Biochemist: A tryptophan sits in a loop beside a helical patch on coproporphyrinogen-III oxidase from Legionella pneumophila, the target for a 70-residue minibinder.

The target is: MPISKTLPYNAIEQIKSYLLQLQNTICVSLESIDGKTRFHEDSWQRAAGGGGKTRIMANGNVFEKAGVNFSHVSGEQLPASASAHREELAGRHFSALGVSLVIHPQNPYVPTTHANVRFFVAEKEDSEPVWWFGGGFDLTPYYGFVEDCEHWHQTALNACLPFGETIYPKFKRWCDDYFFIKHRNEARGIGGLFFDDYNEISFDHSFELMRSIGDHFILAYEPIVARRKDIPFGNREKAFQNYRRGRYAEFNLVYDRGTLFGLQSGGRTESILMSLPPIVHWEYNWHPEKGSDEEKLYTDFLPAKDWLKKE

The starting binder is: SDDEEIIEIIKELLEELREMVKNGDPEEDIFKELAIILMLLSEIADDPEFREEYYELIEELIEILQEYMQ

Predicted complex (target, then binder):
């Protein structure tokens, strides 16, 4: 008998249990790193179905704003953003579960980061369920360090390697393509992993892949924070961080499919918009000084490259 | 042009959104308005003819959202 892509009867409960454990593990690690501030939790219910646990930290020693959210949303019709490319989804009841996080540090030398892991299922009486996993993690430095980028991508490779040698290269390229601001011809950051529509081999295989990527996030991020959180900075570096946060906000509002999905599915607005940086500056036609450390972000880090390739 | 018309629609919707935030309108109504604004912005994001207008609209939207999240 071929390996079945059958959805287990308790799939949603298995995924929810993992996602809640992941949320807690990440929050505990970030609280330990920060040493001052703790996450405030807001548990919420959604009238149309489901709910979530929003966790926000603000004004910490290390983290200026961080959100680590669990959501479980369900409804009678998929939002347009989820069904636009898949006609077989029309008229199906859906469930979407995930953890999503964005971390905006105080110190301009510590990168912003985003991660998400999620599960989607669409069901209709007398039809096979359509389901998939998605997610990834990505890093947005303002002042780049090659060691950080190499560690980040090595950890991403380690998360993928048990599932085959082609997984990391595929998800890495997808990440580079997705987090790109077309009208500026500019990446948001230095990438990482991005994947969607994943239901290969079996449910158990696909779920193991999502868990591996979720579990490796903190292993990727924590050492970078530890290396950079105590680097001295001044007004110049903070101003550049806030300028770059404008590009982060622009991508999240205009290009990010997750933001539009959250709004269309009726999630909590505060949970959906938590990814926005706390302070953003906009300057039209601003360019970094030639030869500056700020310019190195644009020349040495934002262009997509293979961080693990040896010369 | 079609993008010029879209820009005028976005301007009207941003005025409405600002009033909805100030009036404390229901969250689900704000969600619906915001989703429409974002879809229209994405339609004009790649048009170089209206790049300056696009940036102005994005800046205004971010200001409204920062007020809302306070």
């Amino acid at each position: 008998m071929p390996i079945s892509k059958t959805l287990p009867y308790n799939a949603i409960e298995q995924i929810k249990s993992y996602l809640l454990q992941l949320q807690n593990t990440i929050c505990v690690s970030l609280e330990s790193i920060d040493g001052k501030t703790r996450f405030h939790e807001d548990s919420w219910q959604r009238a149309a179905g489901g709910g979530g646990k929003t966790r926000i930290m603000a004004n910490g020693n290390v983290f200026e704003k961080a959100g680590v959210n669990f959501s479980h949303v369900s409804g009678e019709q998929l939002p347009a953003s989820a069904s636009a490319h898949r006609e077989e989804l029309a008229g199906r009841h859906f469930s979407a579960l995930g953890v999503s996080l964005v971390i905006h540090p105080q110190n301009p030398y510590v990168p912003t980061t985003h991660a998400n892991v999620r599960f989607f299922v669409a069901e209709k009486e007398d039809s096979e369920p359509v389901w998939w996993f998605g997610g990834g993690f990505d890093l947005t430095p303002y002042y780049g360090f090659v060691e950080d980028c190499e560690h980040w991508h090595q950890t991403a490779l380690n998360a993928c390697l048990p599932f085959g040698e082609t997984i990391y290269p595929k998800f890495k390229r997808w990440c580079d393509d997705y987090f790109f601001i077309k009208h500026r011809n500019e990446a948001r950051g230095i990438g990482g992993l991005f994947f969607d529509d994943y239901n290969e081999i079996s449910f158990d295989h696909s779920f193991e892949l999502m868990r591996s990527i979720g579990d490796h996030f903190i292993l990727a991020y924590e050492p970078i924070v530890a290396r950079r959180k105590d680097i001295p900075f001044g007004n110049r570096e903070k101003a550049f961080q806030n300028y770059r946060r404008g590009r982060y906000a622009e991508f999240n509002l205009v290009y990010d499919r997750g933001t539009l999905f959250g709004l269309q599915s009726g999630g909590r607005t505060e949970s959906i918009l938590m990814s926005l940086p706390p302070i953003v500056h906009w300057e039209y036609n601003w360019h970094p000084e030639k030869g500056s450390d700020e310019e190195k972000l644009y020349t040495d880090f934002l262009p997509a490259k293979d961080w693990l390739k040896k010369e | 042009s079609d993008d010029e018309e879209i820009i005028e629609i976005i301007k009207e919707l941003l005025e409405e959104l600002r009033e909805m935030v100030k009036n404390g309108d229901p969250e689900e109504d704000i969600f619906k308005e915001l989703a429409i604004i974002l879809m229209l912005l994405s339609e004009i994001a790649d048009d170089p003819e209206f790049r300056e207008e696009y940036y102005e609209l994005i800046e205004e939207l971010i200001e409204i959202l920062q007020e809302y999240m306070q």

Structural biologist: Every structure and binding outcome here is computed, not measured. Residues numbered above 70 are the target's.

Biochemist: The start has no reliable placement, so its contacts are unknown. Does predicted binding rise after A35F+L65I+Y68F, in helices 2 and 3?

Structural biologist: No, it falls. The design finds no convincing pose either, so contacts cannot explain why.

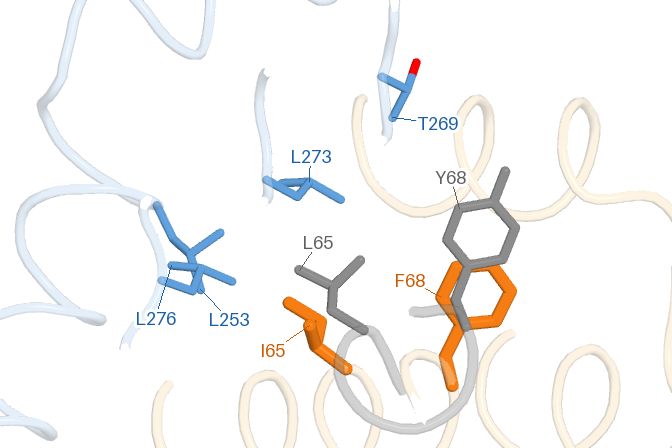
L65I+Y68F near target L253, T269, L273 and L276, with old side chains gray, new ones orange and target residues blue. Each close-up shows one of several predicted models, with close polar atoms joined by dashes; the text follows the consensus of the predictions, so the two can differ.

Biochemist: Is L34W+A35Q+Y68F, also made on the start, expected to keep, gain or lose binding?

Structural biologist: It is expected to lose it, again without a settled pose. Both designs share Y68F, but neither isolates it.

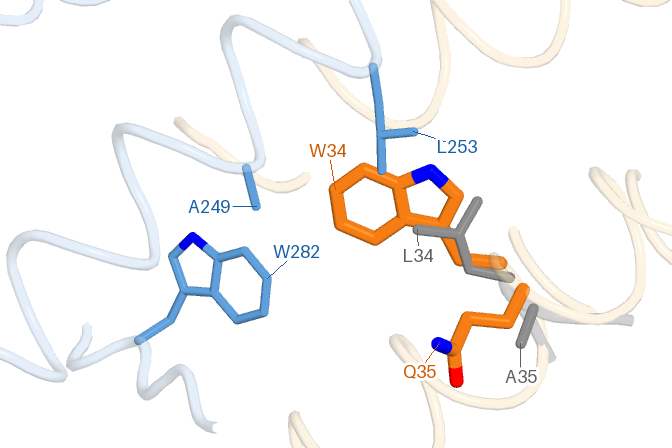
L34W+A35Q near target A249, L253 and W282, with the old binder overlaid on the new pose.

Biochemist: Does M69L, at the end of helix 3, impair predicted binding?

Structural biologist: No, it improves predicted binding and becomes the baseline. A confident pose appears, with L69 against L273. Leucine is less flexible than methionine and may settle more readily on that hydrophobic side chain.

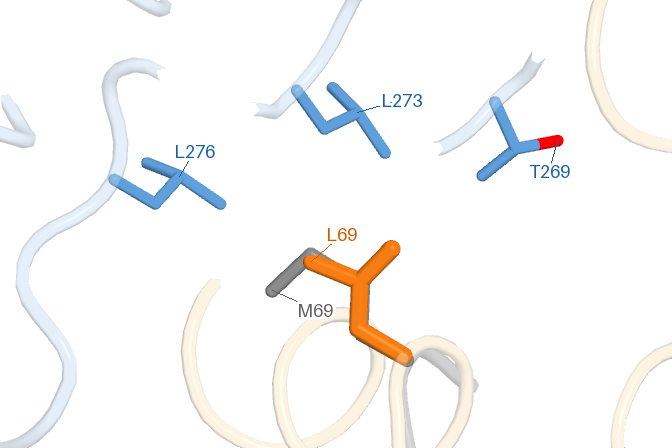
M69L near target T269, L273 and L276.

Biochemist: L34 rests on L263, E59 on W282, and Y68 hydrogen-bonds to T269. Is L34F+E59D+Y68K worth synthesizing if my goal is tighter predicted binding?

Structural biologist: No, it is predicted to bind far worse, and the pose becomes uncertain. Crowding at 34, shorter reach at 59 or the missing ring at 68 could each be responsible.

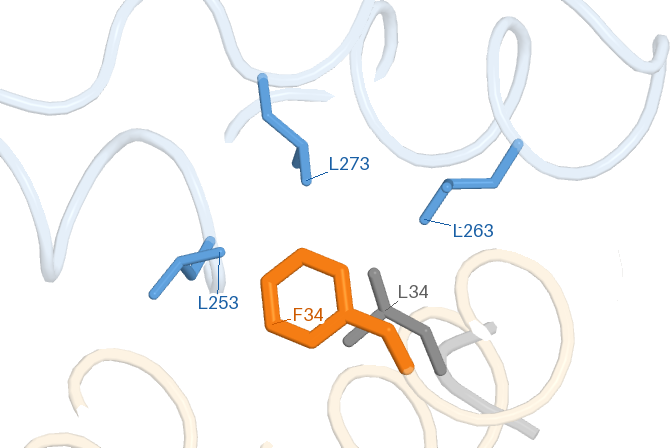
L34F, overlaid on the earlier pose, near target L253, L263 and L273.

Biochemist: Loop residue D46 forms a salt bridge with K182. In helix 3, R51 touches H183, while Y54 meets H183 and V254 and hydrogen-bonds to E250. Does modelled binding rise after D46L+R51L+Y54F?

Structural biologist: No, it falls sharply in the prediction, leaving no dependable pose. All three swaps remove polar groups, and their effects cannot be separated here.

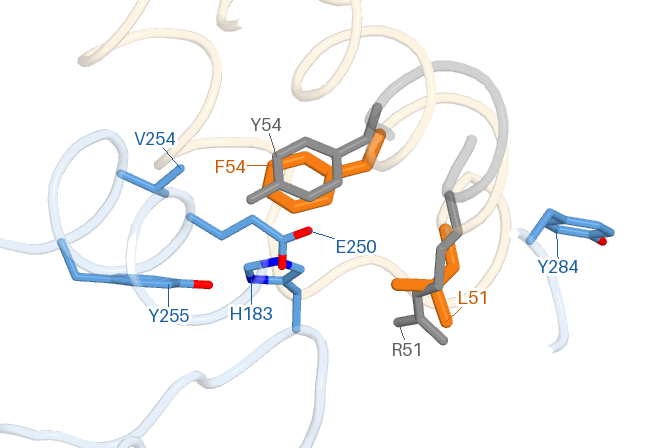
Y54F+R51L near target H183, E250, V254 and Y284.

Biochemist: A35 grazes the L263 region, Y55 lies against H183, R184 and Y284, and Q66 brushes the stretch from P277 to V280. What is expected of A35I+Y55W+Q66M?

Structural biologist: A large loss of predicted binding, with no clear placement. Tryptophan may be too bulky at 55, though it is not tested alone.

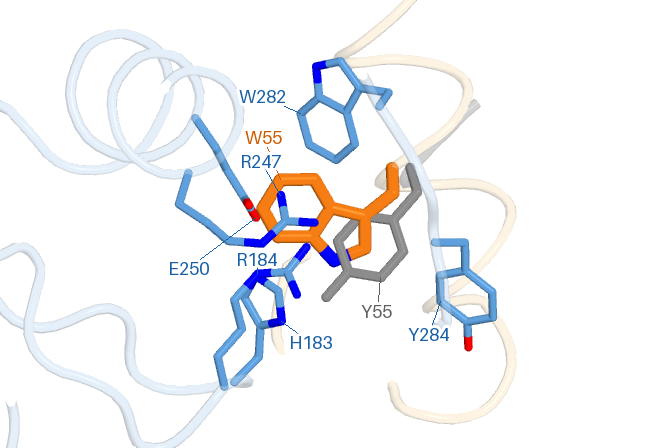
Y55W, overlaid on the earlier pose, near target H183, R184, W282 and Y284.

Biochemist: I58, midway along helix 3, leans on W282. Does I58M impair computed binding?

Structural biologist: Yes, predicted binding is badly impaired and the pose is no longer trustworthy. With these neighbors, the stiffer, branched isoleucine may brace the interface better.

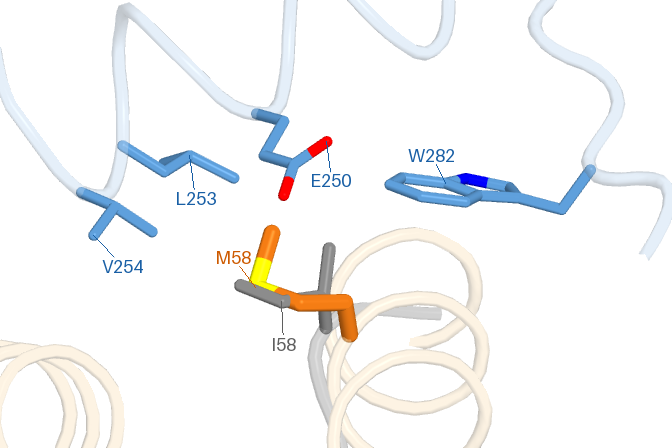
I58M near target E250, L253, V254 and W282.

Biochemist: L65 nestles against L253 and L276. Is L65M worth making?

Structural biologist: No, it is expected to bind far worse, with no secure pose. Methionine is also hydrophobic, so leucine's particular shape seems to matter.

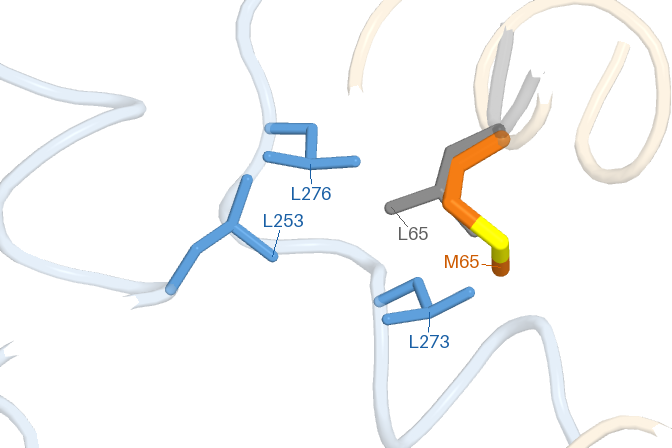
L65M, overlaid on the earlier pose, near target L253, L273 and L276.

Biochemist: E27, in helix 2, hydrogen-bonds to T269, including its backbone. Does predicted binding rise after E27K?

Structural biologist: No, the prediction stays about flat, so E27 remains. K27 pairs with E270 but approaches the positive R268. Binder F31 loses R268 and I272, and Y68 no longer packs against T269. Gains and losses plausibly cancel.

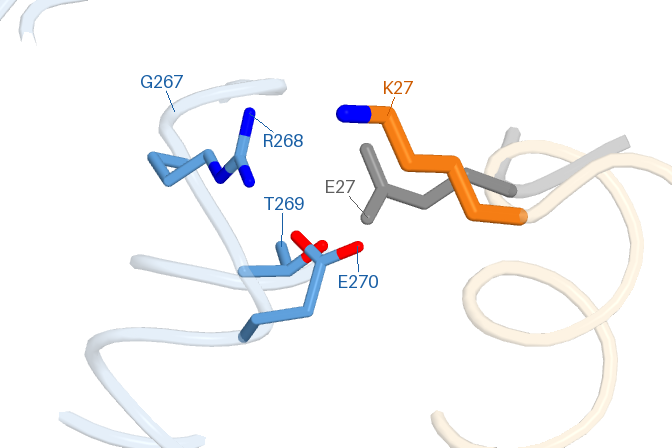
E27K near target R268, T269 and E270.

Biochemist: R51 lies against H183. Is R51K expected to keep, gain or lose binding?

Structural biologist: It is predicted to lose binding, and its placement is unclear. The charge is preserved, so charge alone is evidently not what H183 needs.

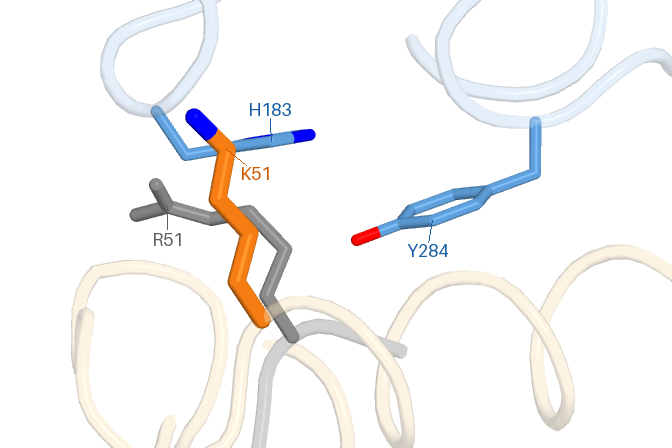
R51K near target H183 and Y284.

Biochemist: Does R51L, at that same H183 contact, impair modelled binding?

Structural biologist: No, predicted binding is left about intact, and the baseline stands. L51 covers H183 and Y284, E52 also reaches Y284, and F31 leaves R268. Perhaps leucine and arginine both offer these rings a better packing surface than lysine does.

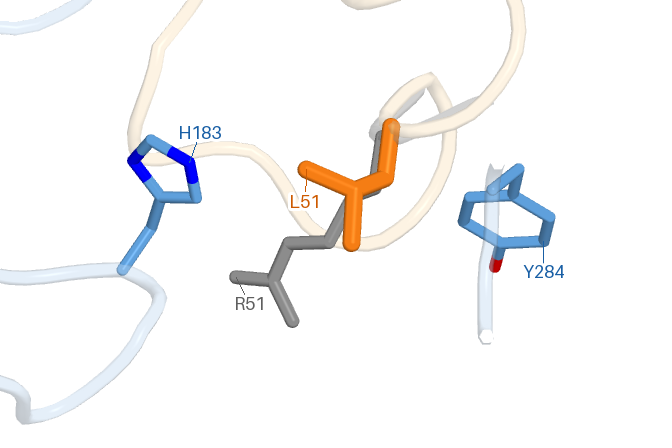
R51L near target H183 and Y284.

Biochemist: F31 spreads over L263, G266 through T269, and I272. I62 contacts A249, L253 and W282, and Y68 bonds to T269. Is F31Y+I62S+Y68F worth synthesizing?

Structural biologist: No, its predicted binding is weaker, and no firm pose emerges. The added hydroxyl may fit poorly at 31, but either companion swap could be the cause.

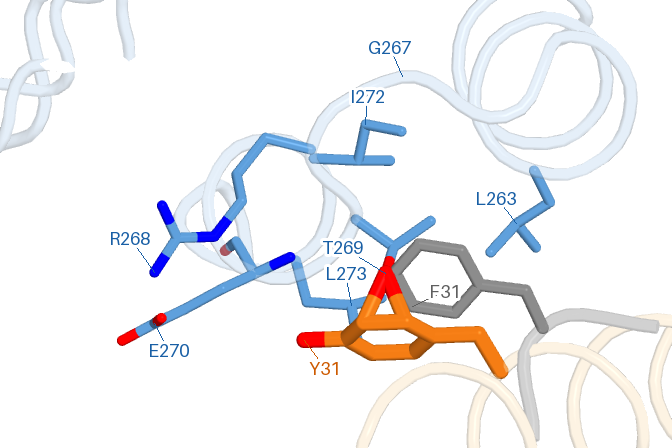
F31Y near target L263, R268, T269 and I272.

Biochemist: Y54 touches H183 and V254 and gives E250 a hydrogen bond. Does computed binding rise after Y54F alone?

Structural biologist: Yes, it rises in the prediction, giving a new baseline. F54 keeps H183 and V254, while I58 now meets E250. The hydrogen bond may not have repaid the cost of taking its partners out of water. With R51L also tolerated alone, the failure of D46L+R51L+Y54F points to D46L or the combination.

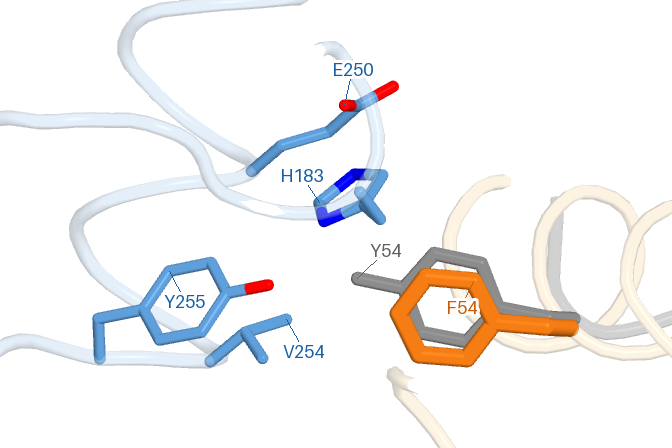
Y54F near target H183, E250 and V254.

Biochemist: S42, in helix 2, only skims V254. Y55 rests on H183, R184 and Y284, and I58 on E250 and W282. What is expected of S42K+Y55D+I58M?

Structural biologist: A gain in predicted binding, and all three carry forward. K42 reaches V254 and Y255. D55 touches W282 and forms a salt bridge with R184, despite the negative E250 nearby. M58 adds L253, and A45 meets H183. Meanwhile L38 loses L263, F54 loses V254 and L61 loses L253. I58M alone fared badly, so either its new neighbors accommodate it or the other swaps outweigh its cost.

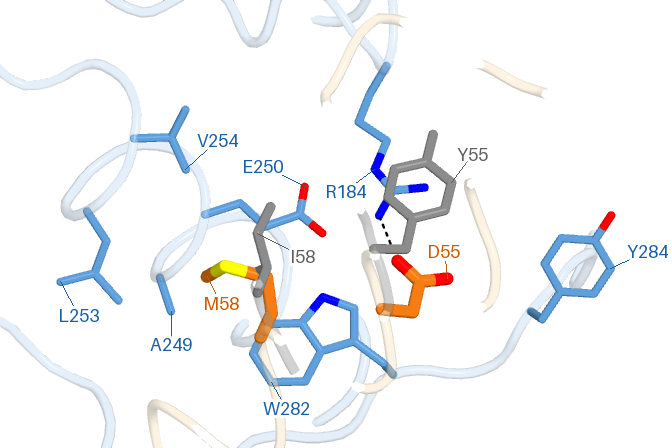
Y55D+I58M near target R184, E250, L253 and W282.

Biochemist: In helix 2, L38 touches L253 and A45 touches H183, while E52 in helix 3 meets Y284. Does L38I+A45K+E52K impair modelled binding?

Structural biologist: No, it improves predicted binding and becomes the baseline. I38 keeps L253, K52 keeps Y284, and K45 takes up Y255 as K42 leaves it. I62 also contacts A249. Lysine's long hydrocarbon stem may suit these rings, but no swap can be credited individually.

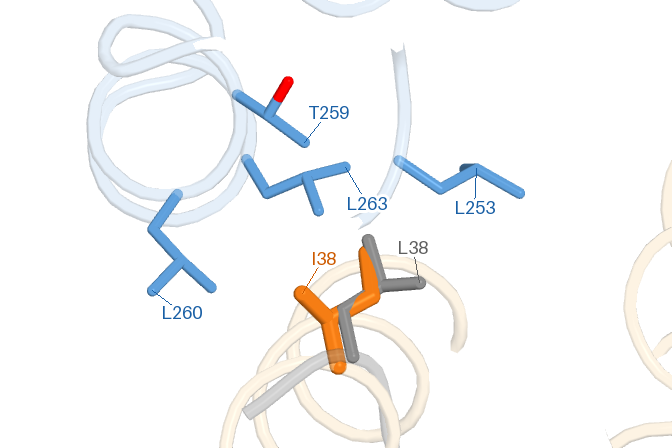
L38I near target L253, L260 and L263.

Biochemist: K45 lies on Y255, D46 now just brushes H183 and Y255, and L69 contacts L273 and L276. Is K45Q+D46T+L69M worth making?

Structural biologist: No, it is predicted to bind far worse. Q45 touches V254 and hydrogen-bonds to Y255, but T46 makes no lasting contact and M69 retains only L273. F54 trades H183 for E250, and I62 loses W282. Undoing the helpful M69L is a reasonable suspect, though not an isolated one.

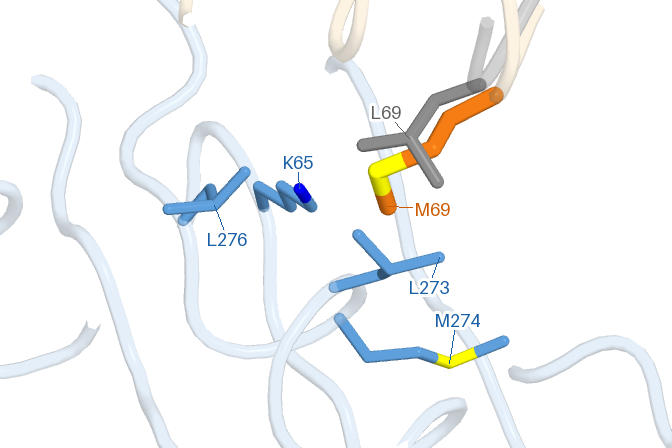
L69M near the target's K65, L273, M274 and L276.

Biochemist: R51 touches H183 and Y284, close to the like-charged R184. E59 leans on W282, and I62 on A249, L253, V280 and W282. Does computed binding rise after R51M+E59Q+I62S?

Structural biologist: Yes, predicted binding rises, and the swaps are kept. M51 holds both rings without repelling R184. Q59 stays on W282 and hydrogen-bonds to the backbone of V280 and W282; its amide can donate hydrogen bonds, which a carboxylate cannot. S62 keeps only W282, while K45 gains H183 and F54 gains E250. These gains may offset the smaller serine, but the individual effects are unresolved.

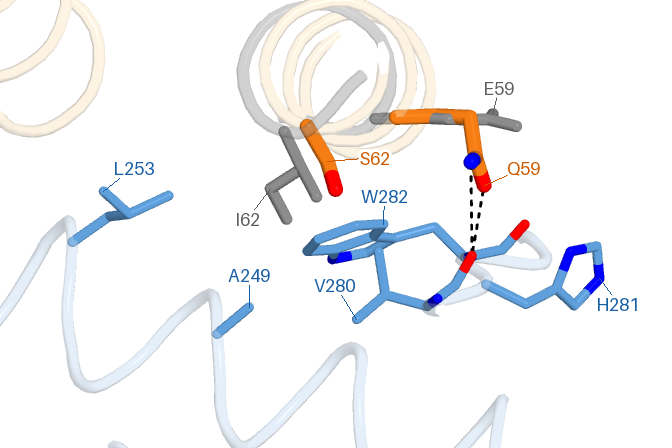
I62S+E59Q near target L253, V280 and W282.

Biochemist: Which design is best overall?

Structural biologist: That last one, with a confident interface and predicted binding far better than the start.

Its sequence is: SDDEEIIEIIKELLEELREMVKNGDPEEDIFKELAIIIMLLKEIKDDPEFMKEFDELMQELSEILQEYLQ

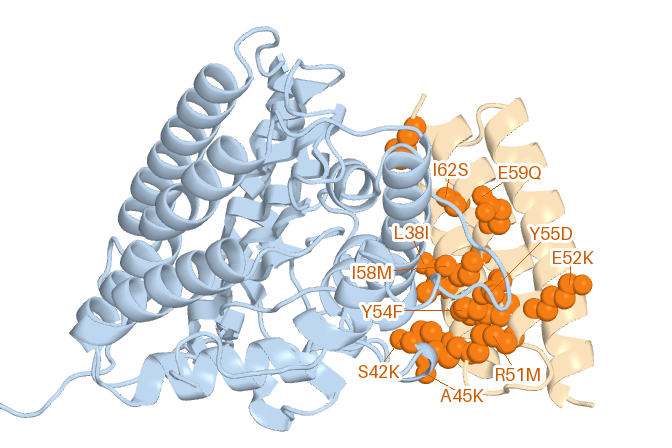
The final complex, with the target pale blue, the binder pale orange and side chains changed from the start as orange spheres.

Biochemist: What does this target want from a binder?

Structural biologist: The predictions favor two helices covering its hydrophobic patch. Helix 2 places F31 and L34 on L263 and L273, and I38 on L253. Helix 3 places L65 on L253 and L276, and Y68 and L69 on L273. Single swaps support leucine over methionine at 65 and 69, and phenylalanine over tyrosine at 54, beside H183.

Around W282, the favored combination is M58 and S62 for packing, D55 for the R184 salt bridge and Q59 for backbone hydrogen bonds. Long side chains at 42, 45, 51 and 52 cover V254, Y255, H183 and Y284. These choices come from grouped swaps, so each is less certain. E27 and Q66 add hydrogen bonds to T269 and the P277 and P278 backbone.

The predictions argue against lysine at 51 and against I58M on its own. Replacing D46 or Y68, or enlarging 34 or 35, also looks risky, though only on evidence from combinations.